The nanobody in this study covered a mostly helical surface of a Mor transcription activator domain-containing protein from Prevotellaceae. Hydrophobic side chains from neighbouring helices lay together there, bordered by charged residues and short loops. Structures and effects on binding were all computed predictions, and nothing was measured.

Target sequence: MTIAEFLEKYEAVVKFMDDNHILTHDVKFVPLFNKAKEMIARGEKVAYVTSVLSDEYKITDRTVYALIKRLGTDLK

Starting nanobody: QVQLQESGGGLVQAGGSLRLSCTYSGQISDDTAMGWFRQAPGKERETVATIIFLLNDRQYADAVKGRFTISRDNAKDTVYLEMNSLKPEDTAVYYCASGTYGSLPSGNANWGQGTQVTVSS

The predicted pose of the binder on its target:
Amino acid sequence: MTIAEFLEKYEAVVKFMDDNHILTHDVKFVPLFNKAKEMIARGEKVAYVTSVLSDEYKITDRTVYALIKRLGTDLK
Amino acid sequence: QVQLQESGGGLVQAGGSLRLSCTYSGQISDDTAMGWFRQAPGKERETVATIIFLLNDRQYADAVKGRFTISRDNAKDTVYLEMNSLKPEDTAVYYCASGTYGSLPSGNANWGQGTQVTVSS
Repeated sequence: MTIAEFLEKYEAVVKFMDDNHILTHDVKFVPLFNKAKEMIARGEKVAYVTSVLSDEYKITDRTVYALIKRLGTDLK
Repeated sequence: QVQLQESGGGLVQAGGSLRLSCTYSGQISDDTAMGWFRQAPGKERETVATIIFLLNDRQYADAVKGRFTISRDNAKDTVYLEMNSLKPEDTAVYYCASGTYGSLPSGNANWGQGTQVTVSS
């Protein structure tokens, strides 16, 4: 299957992702978002949560905040 | 210290709709969560809906799922509770509260004064 054949077969999904600004790389950060949610639900402070995830994923605290805000955005 | 003011309560027929507003002022942080709670006469106060600001994570009591929606308008410093398909059992005083997620419904949360919602059959 070529990239062109894939995009044609899944056109509706791809257009939905584009319309909602969903990046293909977002999929690897869904576990980050879920872990943030779990840690906060048990009472951890946001500063600690971002530090832990920053270390785990080898990205900055600022990038962790940006990912959380984008992945938490409601679909249109 | 966050100050909260609820509005939008009133009398409505069963099946009707209301939107509650909670306007907040004061210091908001990344740890901020807010929620709506209700207390009917002779019953304990119960959680209705919560929102964790950073994650935009919203949780609902089973009794209101699919009928109520919590939302936030950052520009107006307001959290809403949109209540649809109202039932007589939704009759209660509704309270807005703010704090960290772990401090909601505790005495350490900041509580509003409450707004009465009455649903007639």

Numbering runs sequentially along each chain rather than following an antibody scheme, and substitutions always refer to the binder. The starting design met the target through all three binding loops, CDR1, CDR2 and CDR3, and served as the first lead.

## Trial 1: Leu54Asp

Leu54, in the binder's CDR2, rested against the target's Val46, Tyr65, Ile68 and Lys69. Replacing it with aspartate had a strongly negative predicted effect. The model could no longer place the nanobody with confidence, probably because a carboxylate is costly to bury among such greasy side chains, even with a lysine nearby.

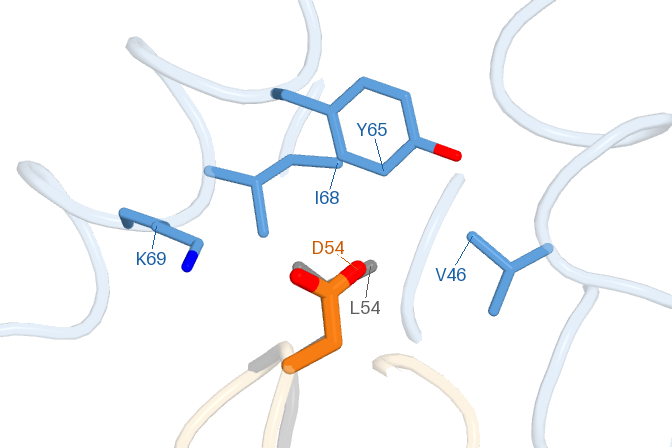
Leu54Asp laid onto the lead's pose by target Val46, Tyr65, Ile68 and Lys69, with the old side chain gray, the new one orange and target residues blue. These views use one predicted model apiece and draw its polar contacts as dashes; the discussion ignores those that don't recur across predictions.

## Trial 2: Asp30Ser + Asp31Phe + Ile52Arg + Asn56Asp

In CDR1, Asp30 hydrogen-bonded to the target's Tyr65 and Asp31 to the backbone of its Val46. In CDR2, Ile52 touched target Ile40, while Asn56 hydrogen-bonded to Asp74 and the Gly72 backbone.

Together, the substitutions had a large negative predicted effect, and no reliable pose emerged. An aspartate facing Asp74 or an arginine against Ile40 could each be unfavourable, but neither was tested alone.

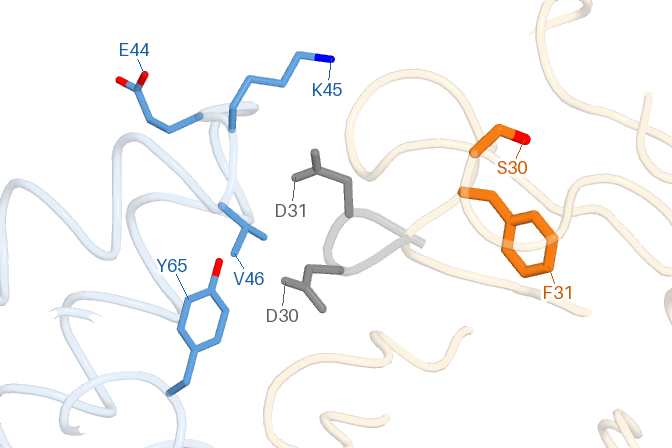
Asp31Phe and Asp30Ser laid onto the lead's pose near target Glu44, Lys45, Val46 and Tyr65.

## Trial 3: Asn56Gln + Asp57Ala + Arg58Gly + Tyr101Phe

Next to Asn56 and its hydrogen bonds, the binder's Asp57 and Arg58 formed salt bridges with the target's Lys37 and Asp74, respectively. Tyr101, in CDR3, leaned on target Ala41.

The predicted effect was sharply negative, leaving the binding mode uncertain. Removing both charge pairs may have contributed, although the loss could not be assigned to any one substitution.

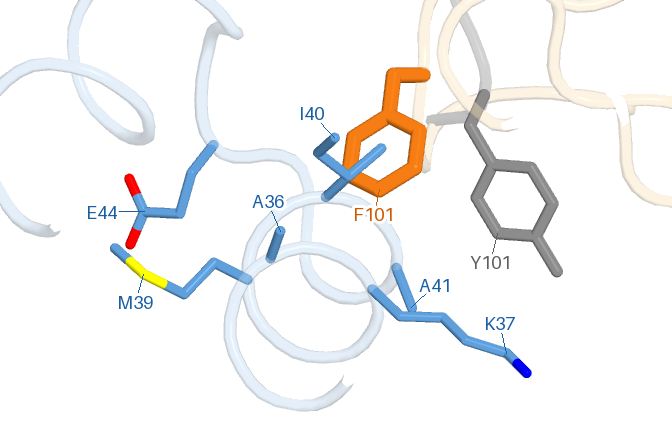
Tyr101Phe laid onto the lead's pose near target Lys37, Ile40, Ala41 and Glu44.

## Trial 4: Gly102Lys

Gly102, in CDR3, had no consistent contact with the target. With lysine there, the predicted effect was positive, and the variant became the current lead.

Lys102 settled against the target's Gly43, while the binder's Tyr101 gained contacts with Ile40 and Gly43 and a hydrogen bond to the Glu44 backbone. Binder Asp31 let go of Val46, and Asn56 stopped packing against Gly72. A better seat for CDR3 on the target's loop apparently outweighed those losses.

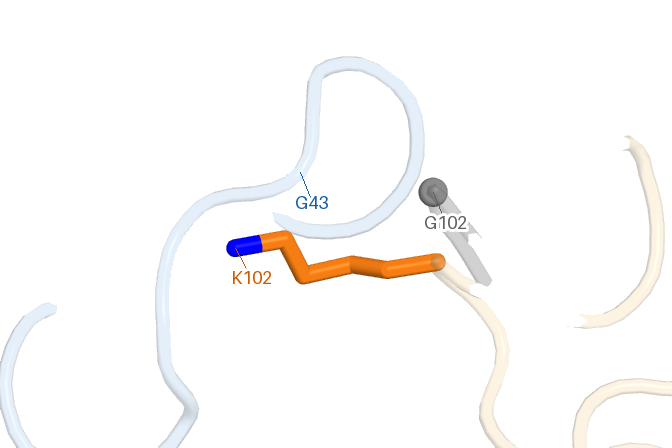
Gly102Lys beside target Gly43.

## Trial 5: Tyr101Phe

In the current lead, Tyr101 touched the target's Ile40, Gly43 and Val46 and hydrogen-bonded to the Glu44 backbone. Changing it to phenylalanine produced a large negative predicted effect.

The ring still met Ile40 and Gly43, but the hydrogen bond and the Val46 contact were gone. The hydroxyl probably helped anchor an aromatic ring in this arrangement, which need not mean that every side chain here required one.

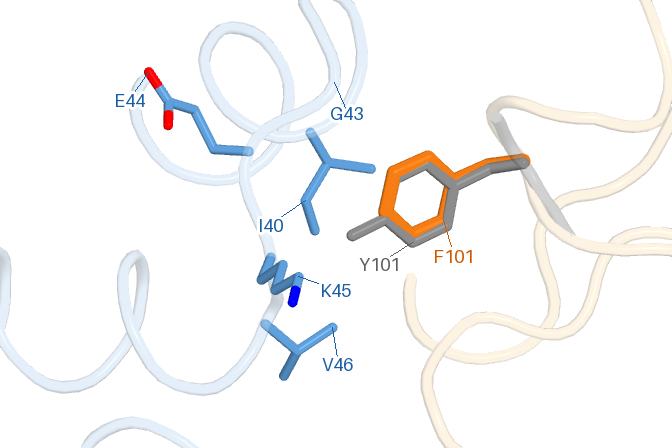
Tyr101Phe with target Ile40, Gly43, Glu44, Lys45 and Val46.

## Trial 6: Leu54Phe

The binder's Leu54 still lay against target Val46, Tyr65, Ile68 and Lys69. Phenylalanine had a positive predicted effect and was carried forward with Lys102.

Phe54 kept the first three partners and reached Ile40 in place of Lys69. Binder Asp31 regained Val46 and touched Lys45, while Leu55 lost Ile68 and Tyr101 lost Ile40 and Gly43. The larger ring likely filled the hydrophobic space between the helices more completely.

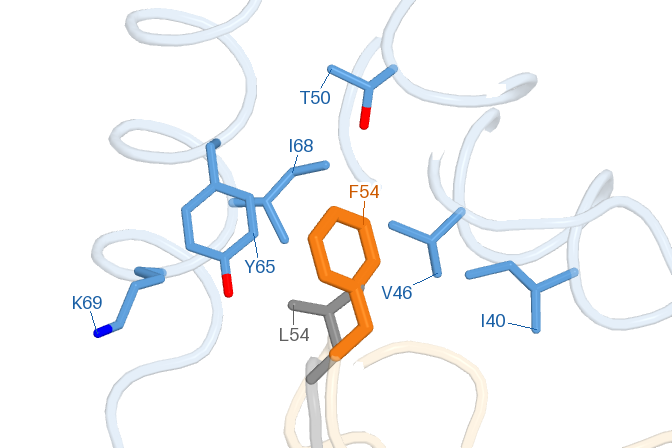
Leu54Phe among target Ile40, Val46, Thr50, Tyr65, Ile68 and Lys69.

## Trial 7: Lys102Leu

By now, the binder's Lys102 both touched target Gly43 and hydrogen-bonded to the backbone of Arg42. The predicted effect of leucine was strongly negative, with no dependable pose.

Arg42 ends a helix, where exposed backbone carbonyls tend to welcome a positively charged hydrogen-bond donor. Leucine offered only hydrocarbon to what was probably a polar site.

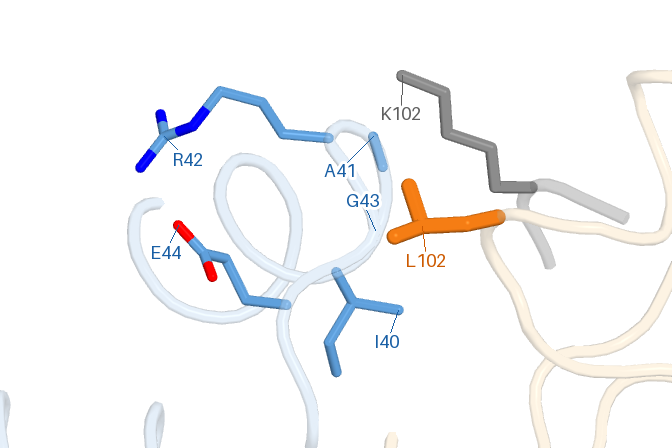
Lys102Leu laid onto the lead's pose near target Ala41, Arg42, Gly43 and Glu44.

## Trial 8: Arg58Lys

Arg58, in CDR2, formed a salt bridge with the target's Asp74. Swapping it for lysine had an essentially neutral predicted effect, so the current lead kept arginine.

Lys58 made the same bridge, suggesting that either positive side chain could serve. Elsewhere, the binder's Lys102 lost its hydrogen bond to Arg42 without an evident cost.

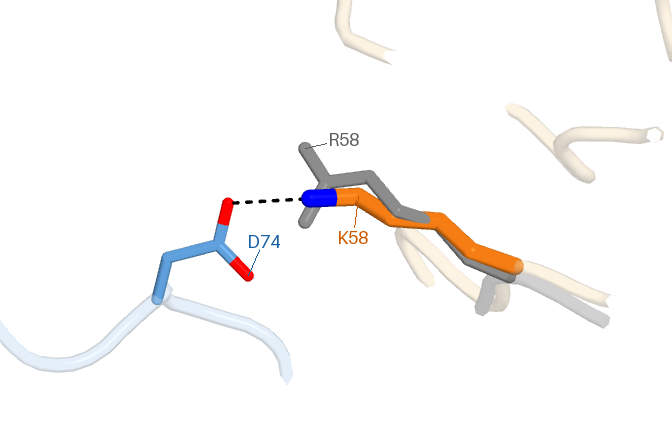
Arg58Lys opposite target Asp74.

## Trial 9: Thr100Ser

Thr100, in CDR3, only grazed the target's Lys45. Serine had a negligible predicted effect and was not retained. It made no lasting contact, and the missing methyl group had presumably contributed little.

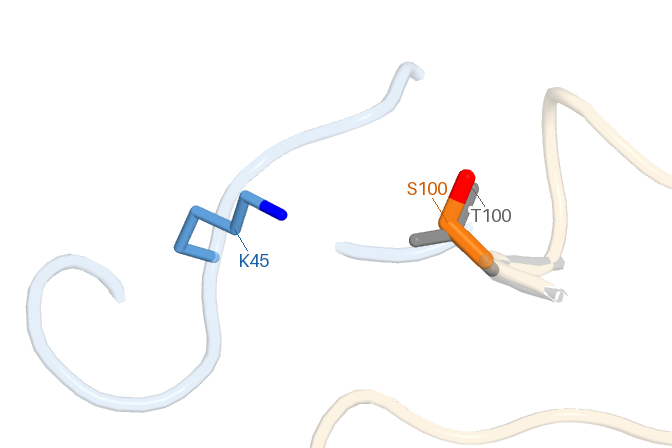
Thr100Ser near target Lys45.

## Trial 10: Phe54Ala

The binder's Phe54 sat among target Ile40, Val46, Tyr65 and Ile68. When it became alanine, the predicted effect was negative by a wide margin.

Ala54 merely brushed Val46 and Ile68. Alongside the aspartate, leucine and phenylalanine results, this suggested that the site called for bulk as well as hydrophobicity.

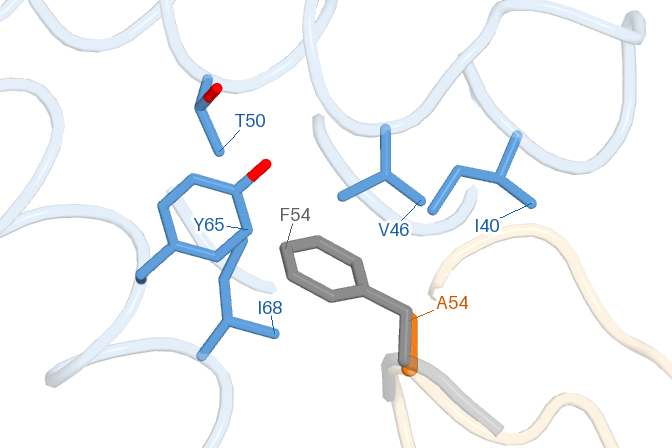
Phe54Ala among target Ile40, Val46, Thr50, Tyr65 and Ile68.

## Trial 11: Lys102Glu

This substitution reversed the charge of the binder residue that touched target Gly43 and hydrogen-bonded to the Arg42 backbone. Its predicted effect was large and negative.

Glu102 gave up both contacts and formed a salt bridge with target Lys45. Binder Tyr101 regained Ile40 and Gly43, while Asp31 lost Lys45. A new salt bridge was therefore no guarantee of improvement, perhaps because a carboxylate was poorly suited to the carbonyls at the helix end.

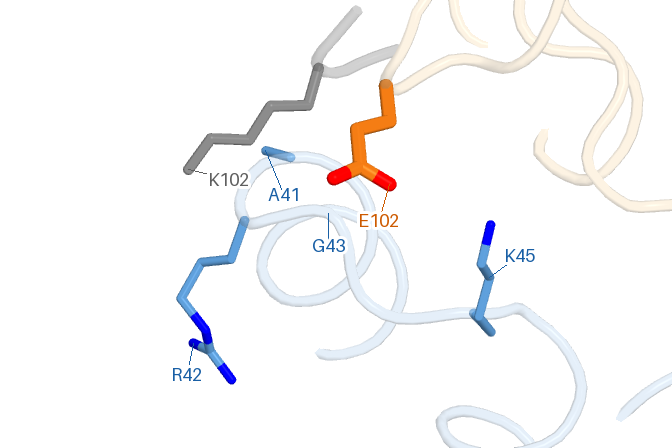
Lys102Glu with target Ala41, Arg42, Gly43 and Lys45.

## Trial 12: Phe54Ser + Leu55Pro + Tyr101Lys + Lys102Asp

Phe54 occupied the target's hydrophobic patch, and Leu55 lay along its Phe33, Ala36, Lys37 and Ile40. In CDR3, Tyr101 touched target Ala41, and Lys102 met Arg42 and Gly43.

The combination had a heavily negative predicted effect, and the model found no convincing placement. Shrinking position 54 and making position 102 acidic both echoed earlier losses, though the individual contributions remained unknown.

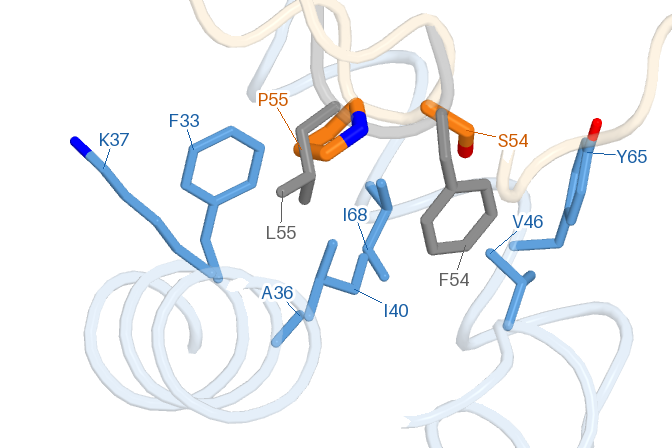
Phe54Ser and Leu55Pro laid onto the lead's pose by target Phe33, Lys37, Ile40, Val46, Tyr65 and Ile68.

## Trial 13: Ile52Thr + Leu55Thr + Tyr101Ile + Ser103Gly

The binder's Ile52 touched target Ile40, Leu55 spanned Phe33, Ala36, Lys37 and Ile40, and Tyr101 rested on Ala41. Ser103, in CDR3, had no regular partner. The predicted effect was positive, and all four substitutions entered the current lead.

Thr52 kept Ile40, Thr55 kept its predecessor's partners except Ile40, and Ile101 touched Ala41 and Gly43. Gly103 stayed out of contact, and binder Asp57 lost its salt bridge to Lys37. These contacts did not explain the gain, and no single substitution could be credited.

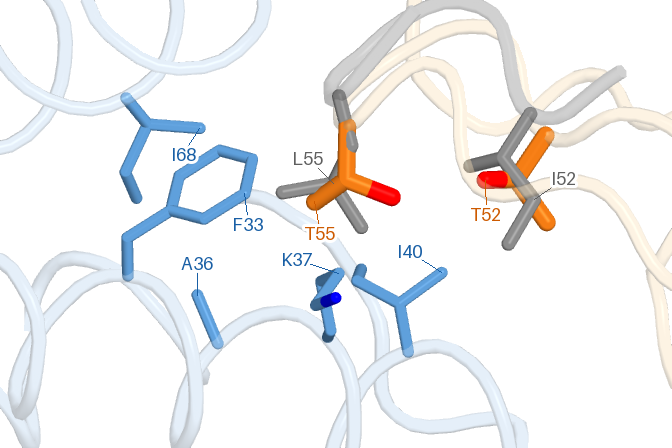
Leu55Thr and Ile52Thr with target Phe33, Ala36, Lys37, Ile40 and Ile68.

## Trial 14: Thr52Tyr

Thr52, in CDR2, contacted only the target's Ile40. For tyrosine, the predicted effect was close to nil, and threonine stayed.

Tyr52 reached Ala41 as well, and the binder's Thr55 and Ile101 both picked up Ile40. The position seemed to have room for a ring, but the extra packing brought no clear benefit.

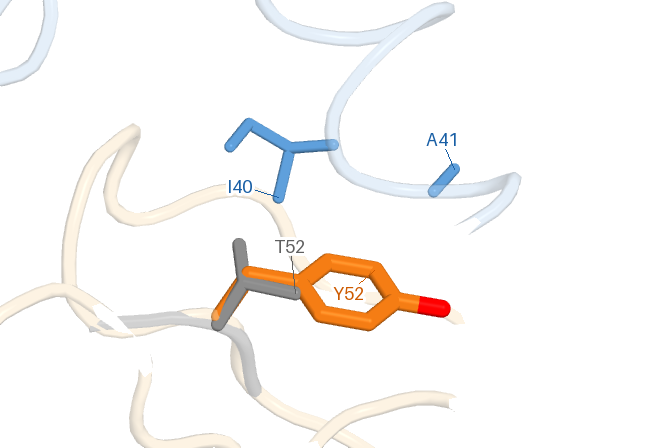
Thr52Tyr against target Ile40 and Ala41.

## Trial 15: Ser29Asp

Ser29, in CDR1, had no stable contact with the target. Aspartate proved neutral in its predicted effect, leaving the current lead unchanged. Although binder Thr55 gained a contact with Ile40, Asp29 itself found no partner, probably lying too far out for its charge to matter.

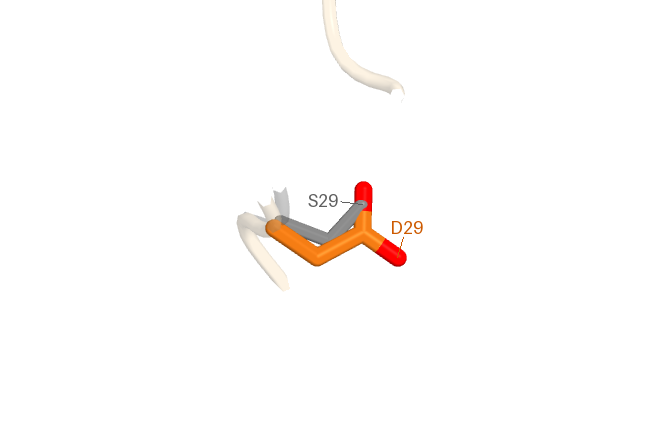
Ser29Asp, with no target residue close enough to be drawn.

## Trial 16: Arg58Lys

Arg58 still paired with the target's Asp74, now in a binder carrying the substitutions from trial 13. In this setting lysine had a positive predicted effect and joined the current lead.

Lys58 preserved the salt bridge, and the backbone of binder Phe53 gained a hydrogen bond to target Lys69. Since the same substitution had been neutral in trial 8, the benefit may have depended on how the altered CDR2 settled.

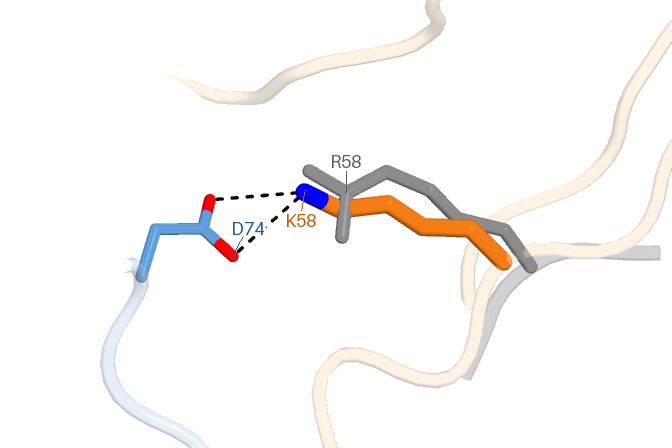
Arg58Lys facing target Asp74.

## Trial 17: Asp30Val + Thr52Ile + Phe53Thr + Thr100Gln

The binder's Asp30 touched target Val46, hydrogen-bonded to Tyr65 and formed a salt bridge with Lys69. Thr52 met Ile40, the Phe53 backbone bonded to Lys69, and Thr100 had no persistent contact.

A large negative predicted effect followed, and the pose became unreliable. Valine could not reproduce the polar bonds of Asp30, making it a plausible contributor, but the other substitutions could not be ruled out.

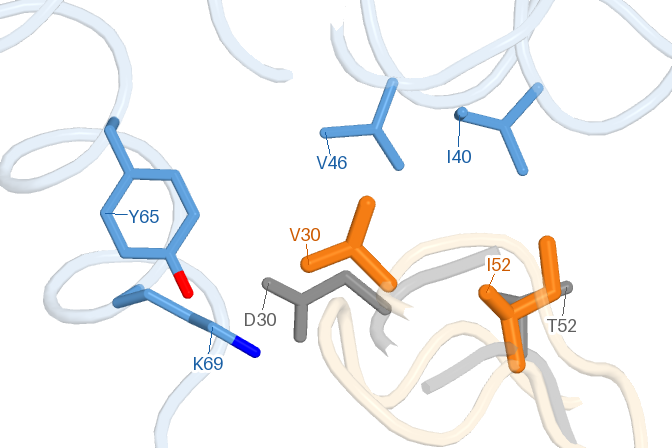
Asp30Val and Thr52Ile laid onto the lead's pose near target Ile40, Val46, Tyr65 and Lys69.

## What the predictions favored

The best design was the lead from trial 16, carrying Ile52Thr + Leu54Phe + Leu55Thr + Arg58Lys + Tyr101Ile + Gly102Lys + Ser103Gly. Its predicted binding was far better than the starting design's, and its interface was modelled with confidence.

Final nanobody: QVQLQESGGGLVQAGGSLRLSCTYSGQISDDTAMGWFRQAPGKERETVATITFFTNDKQYADAVKGRFTISRDNAKDTVYLEMNSLKPEDTAVYYCASGTIKGLPSGNANWGQGTQVTVSS

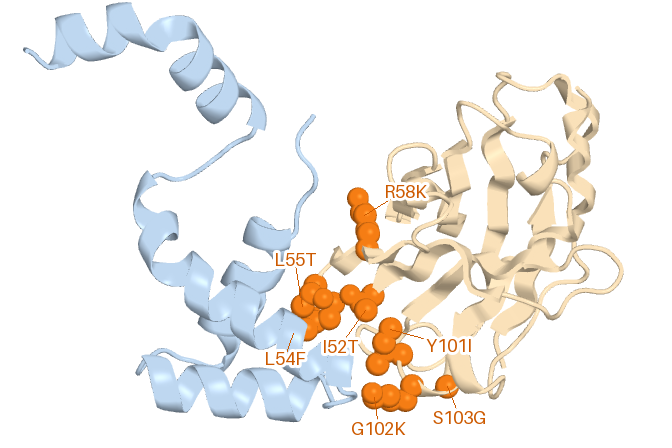
The final complex, with the target pale blue, the binder pale orange and side chains that differ from the start shown as orange spheres.

The predictions most clearly favored a large hydrophobic residue at binder position 54, with phenylalanine fitting against the target's Ile40, Val46, Tyr65 and Ile68. They also favored lysine at 102, beside target Arg42 and Gly43. Either arginine or lysine at 58 paired with target Asp74, with lysine preferred in the final setting.

Around these anchors, the best design kept Asp30 against the target's Tyr65 and Lys69, Asp31 against its Val46 backbone, and Asn56 against its Gly72 and Asp74. None was changed alone, so their individual importance remained uncertain. Threonines at 52 and 55 and isoleucine at 101 covered the target helix from Phe33 to Ala41, but were favored only as part of a group. Single substitutions at 29 and 100 made little difference.

The predictions argued against a small or acidic residue at 54, leucine or glutamate at 102, and phenylalanine at 101 where tyrosine had been hydrogen-bonding to the target's loop.